Changing a nanobody against a RelE/ParE family toxin

The target was a bacterial toxin of the RelE/ParE family, from a type II toxin-antitoxin system.

Target sequence: MVFIESSRFSDRRRRYLDDDAFRSLQNLILMHPEQGRLIRGGRGLRKIRFAPSGRGKSGAFRVIYYLAVGESIIYLLDLYSKSDKDDLTPDEIKALAALIKP

Starting nanobody, numbered sequentially along the chain: EVQLQASGGGLVQAGGSLRLSCAASGSNFIILGMAWYRQSPGKERELVAKSTSGGITYADSVKGRFTISNDAAKNTVDLQMNSLKPEDTAVYYCNALYALGYDEDPVPSLVWGQGTQVTVSS

Backbone model:
Amino acid sequence: MVFIESSRFSDRRRRYLDDDAFRSLQNLILMHPEQGRLIRGGRGLRKIRFAPSGRGKSGAFRVIYYLAVGESIIYLLDLYSKSDKDDLTPDEIKALAALIKP
Amino acid sequence: EVQLQASGGGLVQAGGSLRLSCAASGSNFIILGMAWYRQSPGKERELVAKSTSGGITYADSVKGRFTISNDAAKNTVDLQMNSLKPEDTAVYYCNALYALGYDEDPVPSLVWGQGTQVTVSS
């Protein structure tokens, strides 16, 4: 299983996650790649919450990813905290889904 | 916070069997999945077997010889290892995917147990 990062994801993980936290996120997704909730209208995009060092729900990040089952690839598309925004807009979902043709 | 305790390792002759056990303890948690990994000297840690709601997965090198099983009431996962080979010699680690509380929108967390040595002699 291979991880591929969007530029937005890479920029944000370097700001928000140290190397150990990012490794923990990767291992968490690998444990059960389908655990993320499918996003309505996201054309297979998934959302999972991730709390570094067990900080609980208030300290959690939202991670947007796509599981390419046939290619054994996980696309890491976005990372944000609740203080950044509450939820993705339909236009933001559409833009992220466009990164994962078609 | 959830803690894992692995047990059941030891020394066994080739062709023998061992049963590893991994128990999760803590307050107010639900196990979402558990797995066994191993690490041989000079190699990276590799998946041996995992059990989640998505099903059970085995490494090719252990299929037909190893069996993973859960006991949800005890929050344990066992690895029955049969027909052991010297190549199975490694430190075995369990991990668990869990959630705190009984929330409809849980935040999953991953925790690792301490390693337990398995040595298979010829």

All structures and binding effects described here were computed, not measured.

Round 1. D105E, in CDR3, was predicted to weaken binding. Asp105 had formed a salt bridge with the target's Arg49, and its backbone had hydrogen-bonded to Arg49 and Lys57. The glutamate variant gave no reliable bound arrangement, so its contacts could not be read. Glutamate keeps the charge but is a methylene longer, which suggested that charge alone was not enough here.

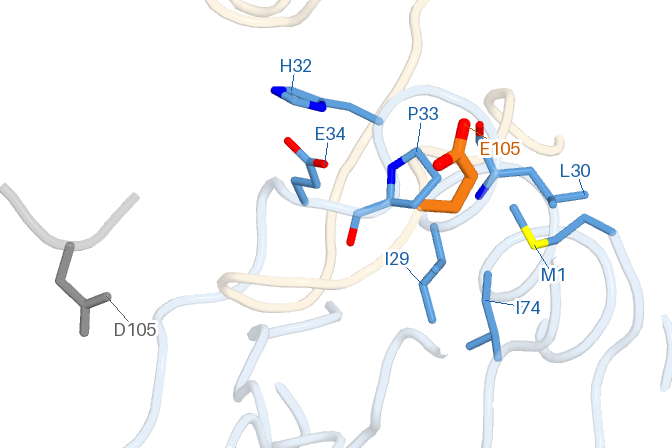
D105E laid onto the earlier design's pose, with the old side chain gray, the new one orange and target residues blue, including Leu30, His32 and Glu34. Here and below, any dashes link polar atoms that lie close in one sampled model; the text follows the consensus of the predictions, so the two can differ.

Round 2. With D105L, predicted binding was weaker than for the starting design, which remained the baseline. Leucine branches like aspartate but has no charge to pair with the target's Arg49. The placement of this variant was also uncertain. Together, the two replacements suggested that the position needed both a negative charge and a short reach.

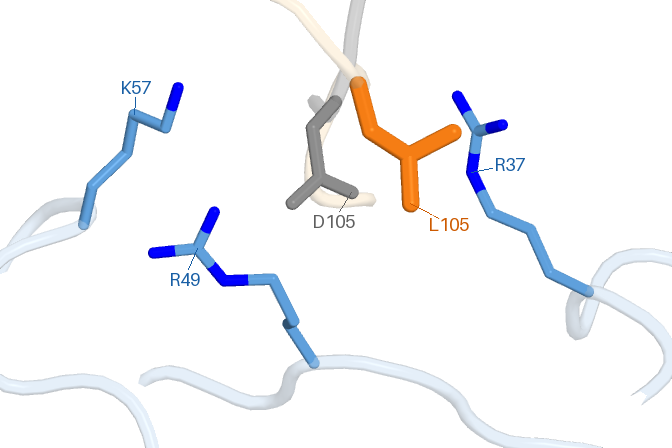
D105L laid onto the earlier design's pose, with target residues Arg37, Arg49 and Lys57.

Round 3. P108Y, in CDR3, made the modelled interaction much stronger and became the baseline. Pro108 had rested against the target's Leu28 and Ile48. Tyrosine kept those contacts, packed against and hydrogen-bonded to Gln35, and formed backbone-to-backbone hydrogen bonds with Arg49 and Ala51. The larger ring probably filled the space between the target's helix and strand, while replacing proline freed a backbone NH for pairing with that strand. Elsewhere, the binder's Lys50 and Thr52 gained packing on target Met31, and its Leu100 on Gly56, while its Val107 lost contact with Phe50 and its Leu110 with Met31.

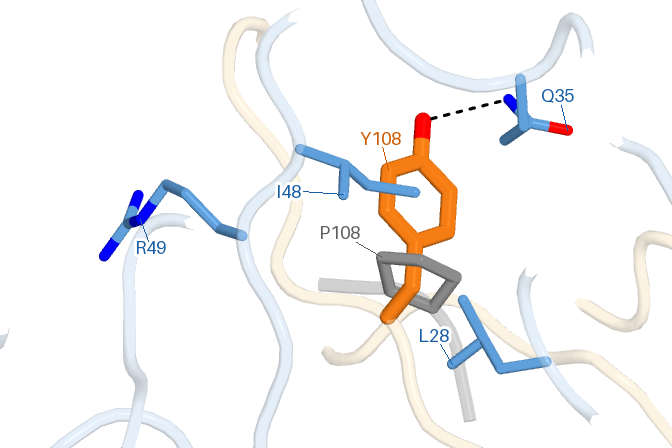
P108Y with target residues Leu28, Gln35, Ile48 and Arg49.

Round 4. L97M, also in CDR3, was computed to be favorable and was carried forward. Leu97 had packed against Leu28 and Met31 on the target's helix. Methionine held both and extended to Gln35. Its longer, unbranched side chain probably followed this surface more closely while staying hydrophobic.

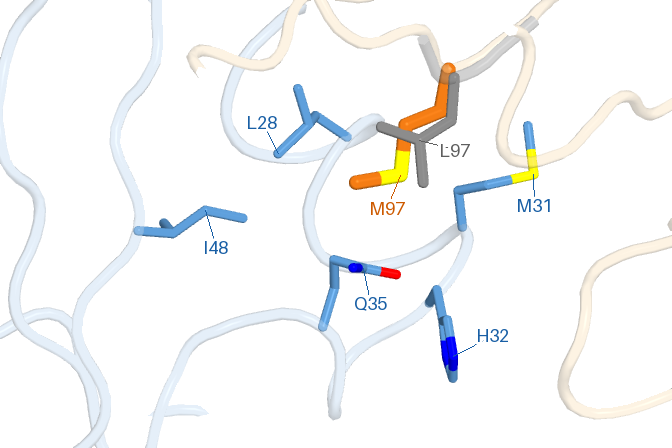
L97M with target residues Leu28, Met31, His32, Gln35 and Ile48.

Round 5. L100P, in CDR3, left predicted binding about the same, and the baseline stood. Leu100 had lain against the target's Gly56 and Lys57, with a backbone hydrogen bond to Lys57. Proline made no lasting contact with the target, although the binder's Val107 regained its packing on Phe50. Either the leucine's contacts contributed little or that gain offset their loss.

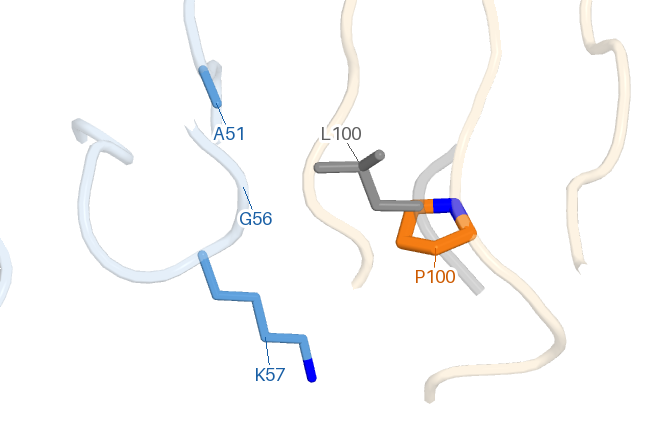
L100P with target residues Ala51, Gly56 and Lys57.

Round 6. S109A, in CDR3, weakened the modelled interaction and was dropped. Ser109 had hydrogen-bonded to the backbone of the target's Ala51, whereas alanine only grazed Leu28 and Ala51. Removing the hydroxyl probably cost a polar anchor next to the stretch where the binder's Tyr108 paired with the target's strand.

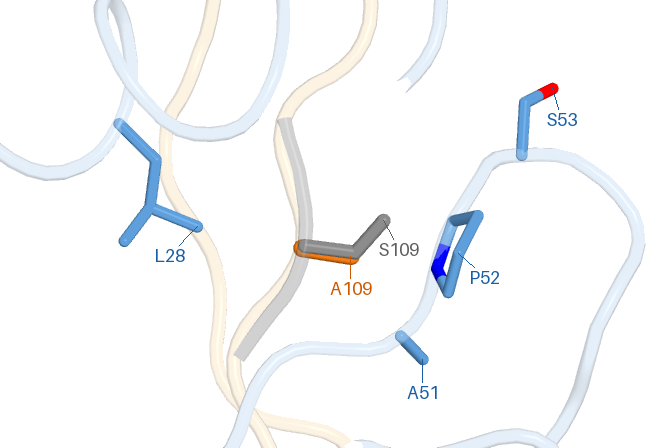
S109A with target residues Leu28, Ala51, Pro52 and Ser53.

Round 7. G54L, in CDR2, was computed to be unfavorable. Gly54 had only brushed the target's His32. Leucine packed against that histidine, as the binder's Met97 now did too, so the contacts did not explain the result. Glycine allows backbone angles that are costly for other residues, and the loop may have depended on that freedom.

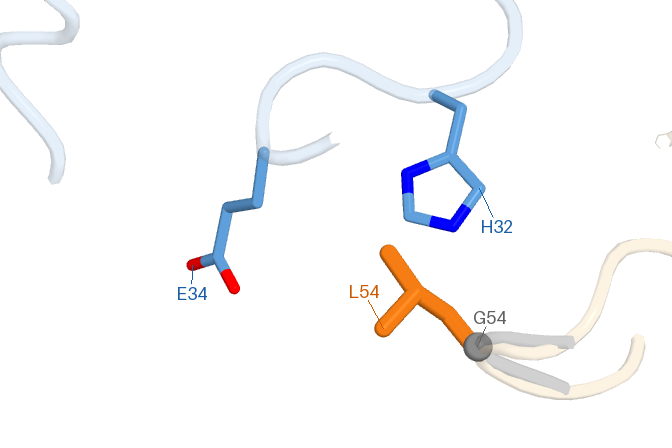
G54L with target residues His32 and Glu34.

Round 8. After L32N, in CDR1, predicted binding was stronger, and this variant became the baseline. The binder's Leu32 had made no consistent contact with the target, and asparagine came only lightly against Gln35. So faint a contact hardly accounted for the gain. A small polar residue may have suited this edge of the interface, or the shape of CDR1, better than leucine did.

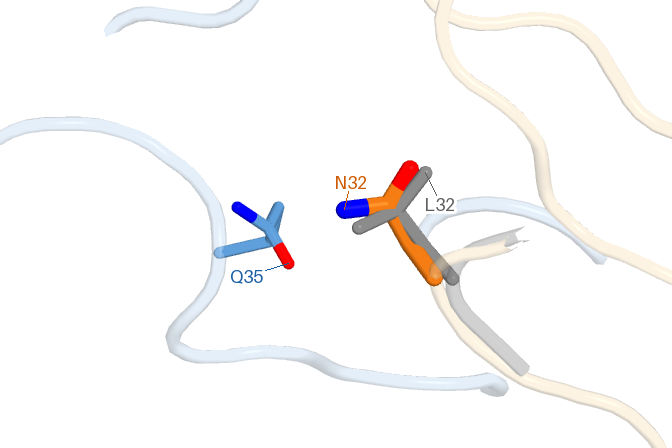
L32N with target residue Gln35.

Round 9. L100Y made no appreciable difference to the modelled interaction and was not kept. Tyrosine lay against the target's Gly56 and Lys57, just as leucine did, and the larger ring found no new partner. With the proline result, this suggested that the position tolerated very different side chains.

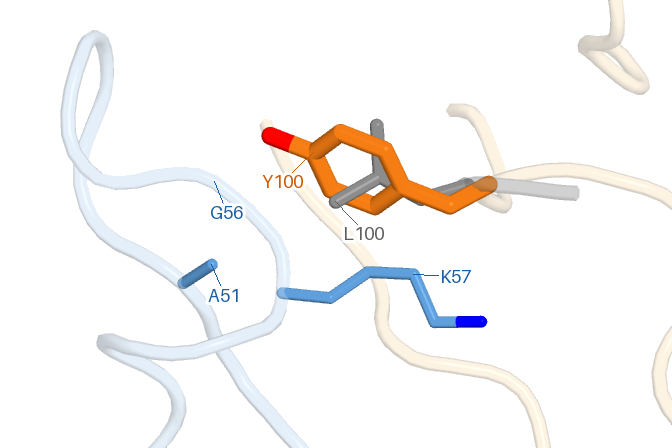
L100Y with target residues Ala51, Gly56 and Lys57.

Round 10. S53T, in CDR2, was computed to be roughly neutral, so serine stayed. The binder's Ser53 had hydrogen-bonded to the target's His32. Threonine also carries a hydroxyl, but it lost that bond and merely skimmed His32 and Gln35. The hydrogen bond therefore seemed to contribute little.

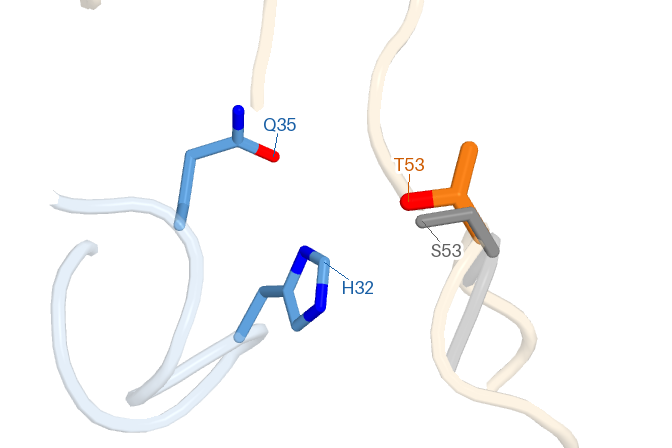
S53T with target residues His32 and Gln35.

Round 11. With S109R, predicted binding stayed level with the baseline, which was retained. Arginine preserved the hydrogen bond to the backbone of the target's Ala51 and added another to the backbone of Arg55, while the binder's Leu100 lost its packing on Gly56. Serine and arginine both bonded to Ala51 and alanine did not, so that bond appeared to matter more than side-chain size.

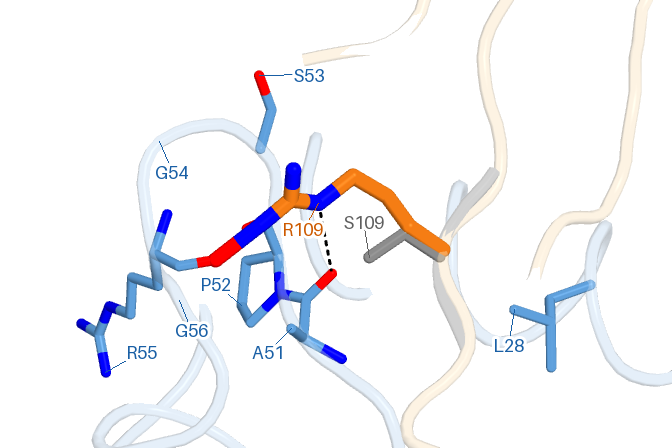
S109R with target residues Leu28 and Ala51 through Gly56.

Round 12. S53N left the modelled interaction essentially unchanged and was set aside. Asparagine gave up the serine's hydrogen bond to the target's His32 and stayed only loosely in touch with it. As with threonine, a small polar replacement was tolerated without that bond.

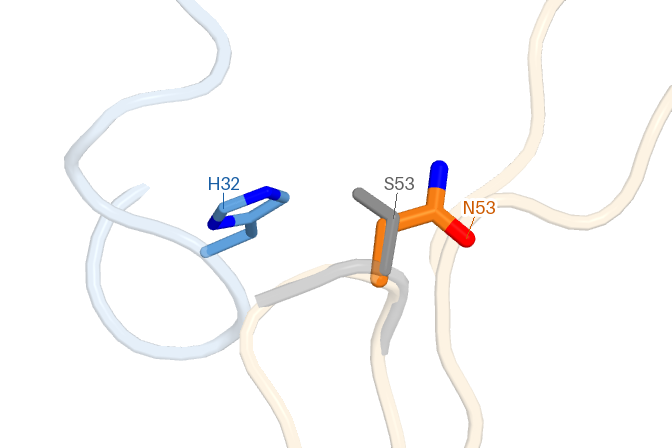
S53N with target residue His32.

Round 13. N95K, at the base of CDR3, was predicted to weaken binding and was discarded. Asn95 had made only glancing contact with the target's Met31, and lysine packed against it. The added packing did not explain the loss. One possibility was that a charged amine sat poorly beside the hydrophobic face of the helix, where it would have had to shed water.

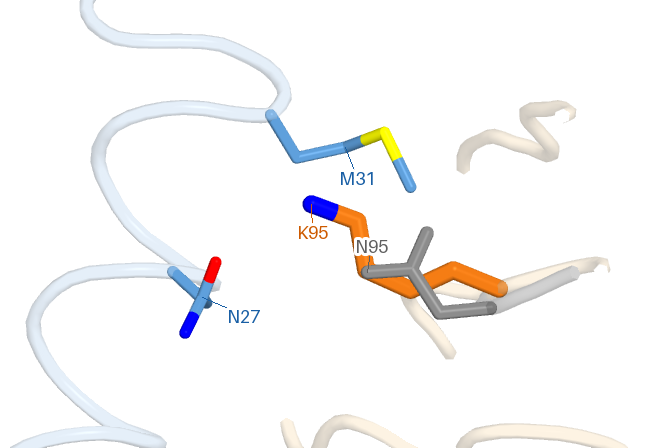
N95K with target residues Asn27 and Met31.

Round 14. For T52L, in CDR2, the modelled interaction got weaker, and threonine was retained. Both residues packed against the target's Met31 and His32, but with leucine the binder's neighboring Ser53 lost its hydrogen bond to His32. Rounds 10 and 12 had lost that bond without a penalty, so it was unlikely to be the whole cause. The bulkier leucine may have crowded the site or shifted CDR2.

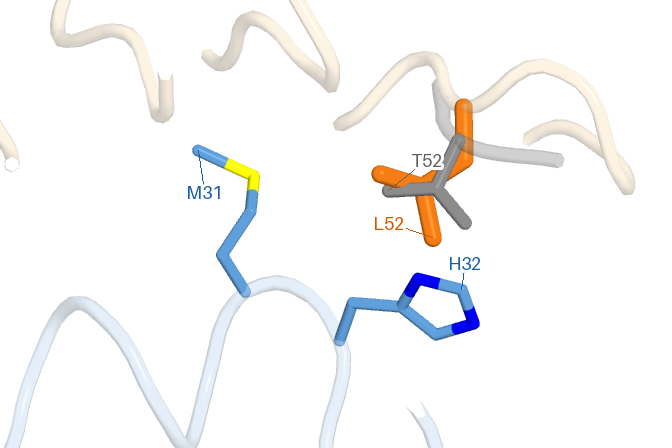
T52L with target residues Met31 and His32.

Round 15. E104D, in CDR3, had no clear effect on predicted binding and was not adopted. Glu104 had hydrogen-bonded to the target's Arg37 through its own backbone, and aspartate did the same. Side-chain length probably mattered little because the main chain made the contact, in contrast to the salt bridge at neighboring Asp105.

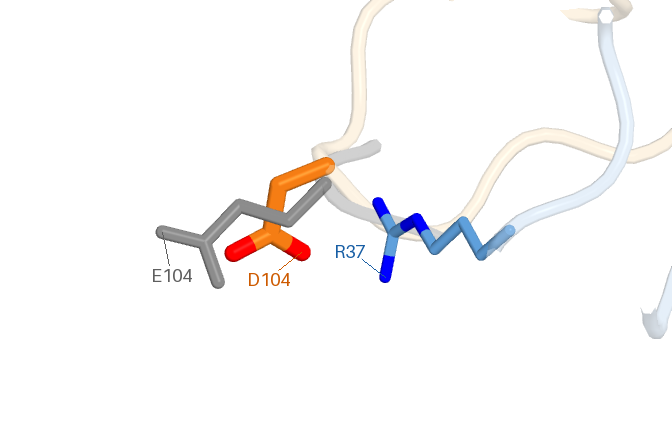
E104D with target residue Arg37.

Round 16. N28G, in CDR1, was computed to be neither favorable nor unfavorable, and the baseline held. Neither the binder's Asn28 nor the glycine stayed in contact with the target. Removing a side chain outside the interface apparently took away nothing that the complex relied on.

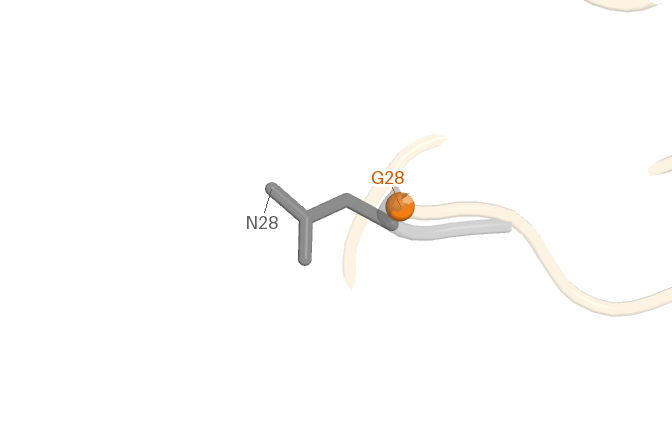
N28G, with no target residue close enough to be drawn.

Round 17. Y108F gave about the same predicted binding as the baseline, so tyrosine remained. Phenylalanine lost the hydrogen bond to the target's Gln35 but kept the packing against Leu28, Gln35 and Ile48 and the backbone pairing with Arg49 and Ala51. This isolated the hydroxyl as dispensable. The large gain in round 3 probably came from the ring and the freed backbone, although their shares were not separated.

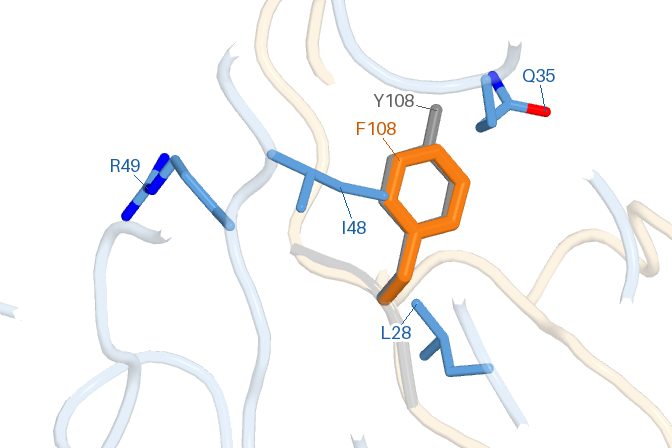
Y108F with target residues Leu28, Gln35, Ile48 and Arg49.

Round 18. Under L110V, in CDR3, the modelled interaction held steady, and the change was not taken up. Leu110 had packed against Asn27 and Leu28 on the target's helix. Valine kept both and also met Ser24, while the binder's Asn95 gained a hydrogen bond to Asn27. The new contacts brought no net benefit, and either aliphatic side chain seemed to cover this patch adequately.

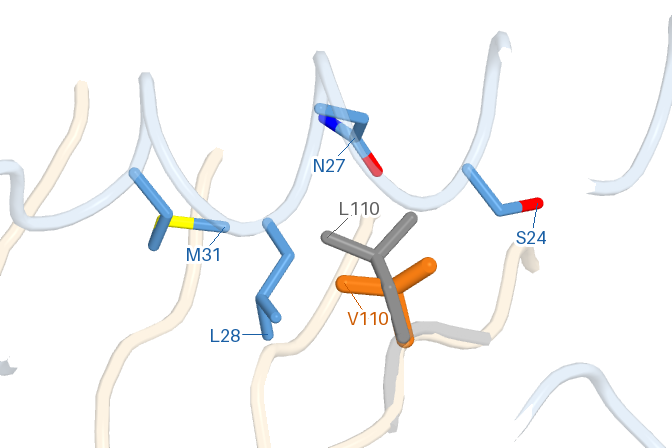
L110V with target residues Ser24, Asn27, Leu28 and Met31.

The best design overall was the baseline set in round 8, which carried P108Y, L97M and L32N. Its predicted binding was much stronger than that of the starting nanobody, and its interface was modelled with confidence.

Final sequence: EVQLQASGGGLVQAGGSLRLSCAASGSNFIINGMAWYRQSPGKERELVAKSTSGGITYADSVKGRFTISNDAAKNTVDLQMNSLKPEDTAVYYCNAMYALGYDEDPVYSLVWGQGTQVTVSS

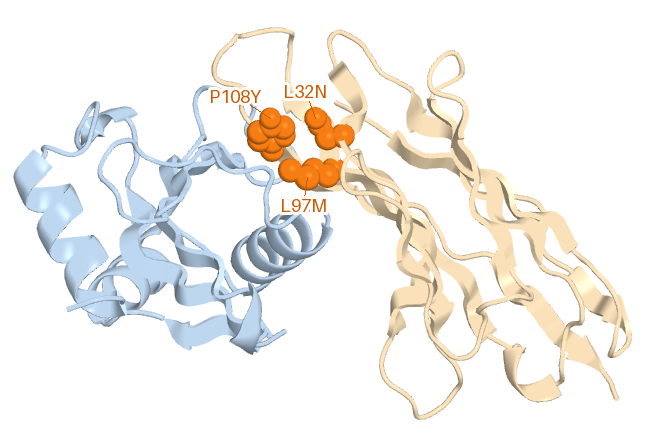
The whole final complex, with the target pale blue, the binder pale orange and the side chains that differ from the start as orange spheres.

For this target, the predictions favored a CDR3 that covered the helix around Leu28 and Met31 and paired with the strand running from Ile48 to Ala51. The largest gain came at binder position 108, from an aromatic ring against target Leu28, Gln35 and Ile48 together with a backbone free to hydrogen-bond. Tyrosine and phenylalanine served about equally. The predictions also favored a flexible hydrophobic methionine at 97, aspartate at 105 facing target Arg49 and Arg62, and a side chain at 109, serine or arginine, able to hydrogen-bond to the backbone of target Ala51. Asparagine was preferred to leucine at binder position 32, for reasons that stayed unclear.

Other contacts were present in the final model but were never tested by a change. The binder's Ala35 packed against target Met31, its Lys50 hydrogen-bonded to the backbone of Leu30 and Met31, its Asp103 formed a salt bridge with Lys57, and its Val107 packed against Arg49, Ala51, Lys57 and Ala60. Binder positions 28, 53, 100, 104 and 110 accepted the replacements tried, with no predicted gain.

The predictions argued against proline at binder position 108, a longer or uncharged residue at 105, and alanine at 109. They also disfavored added bulk near the target's Met31 and His32 in the form of leucine at 52 or 54 or lysine at 95, each of which packed against the target and still weakened predicted binding.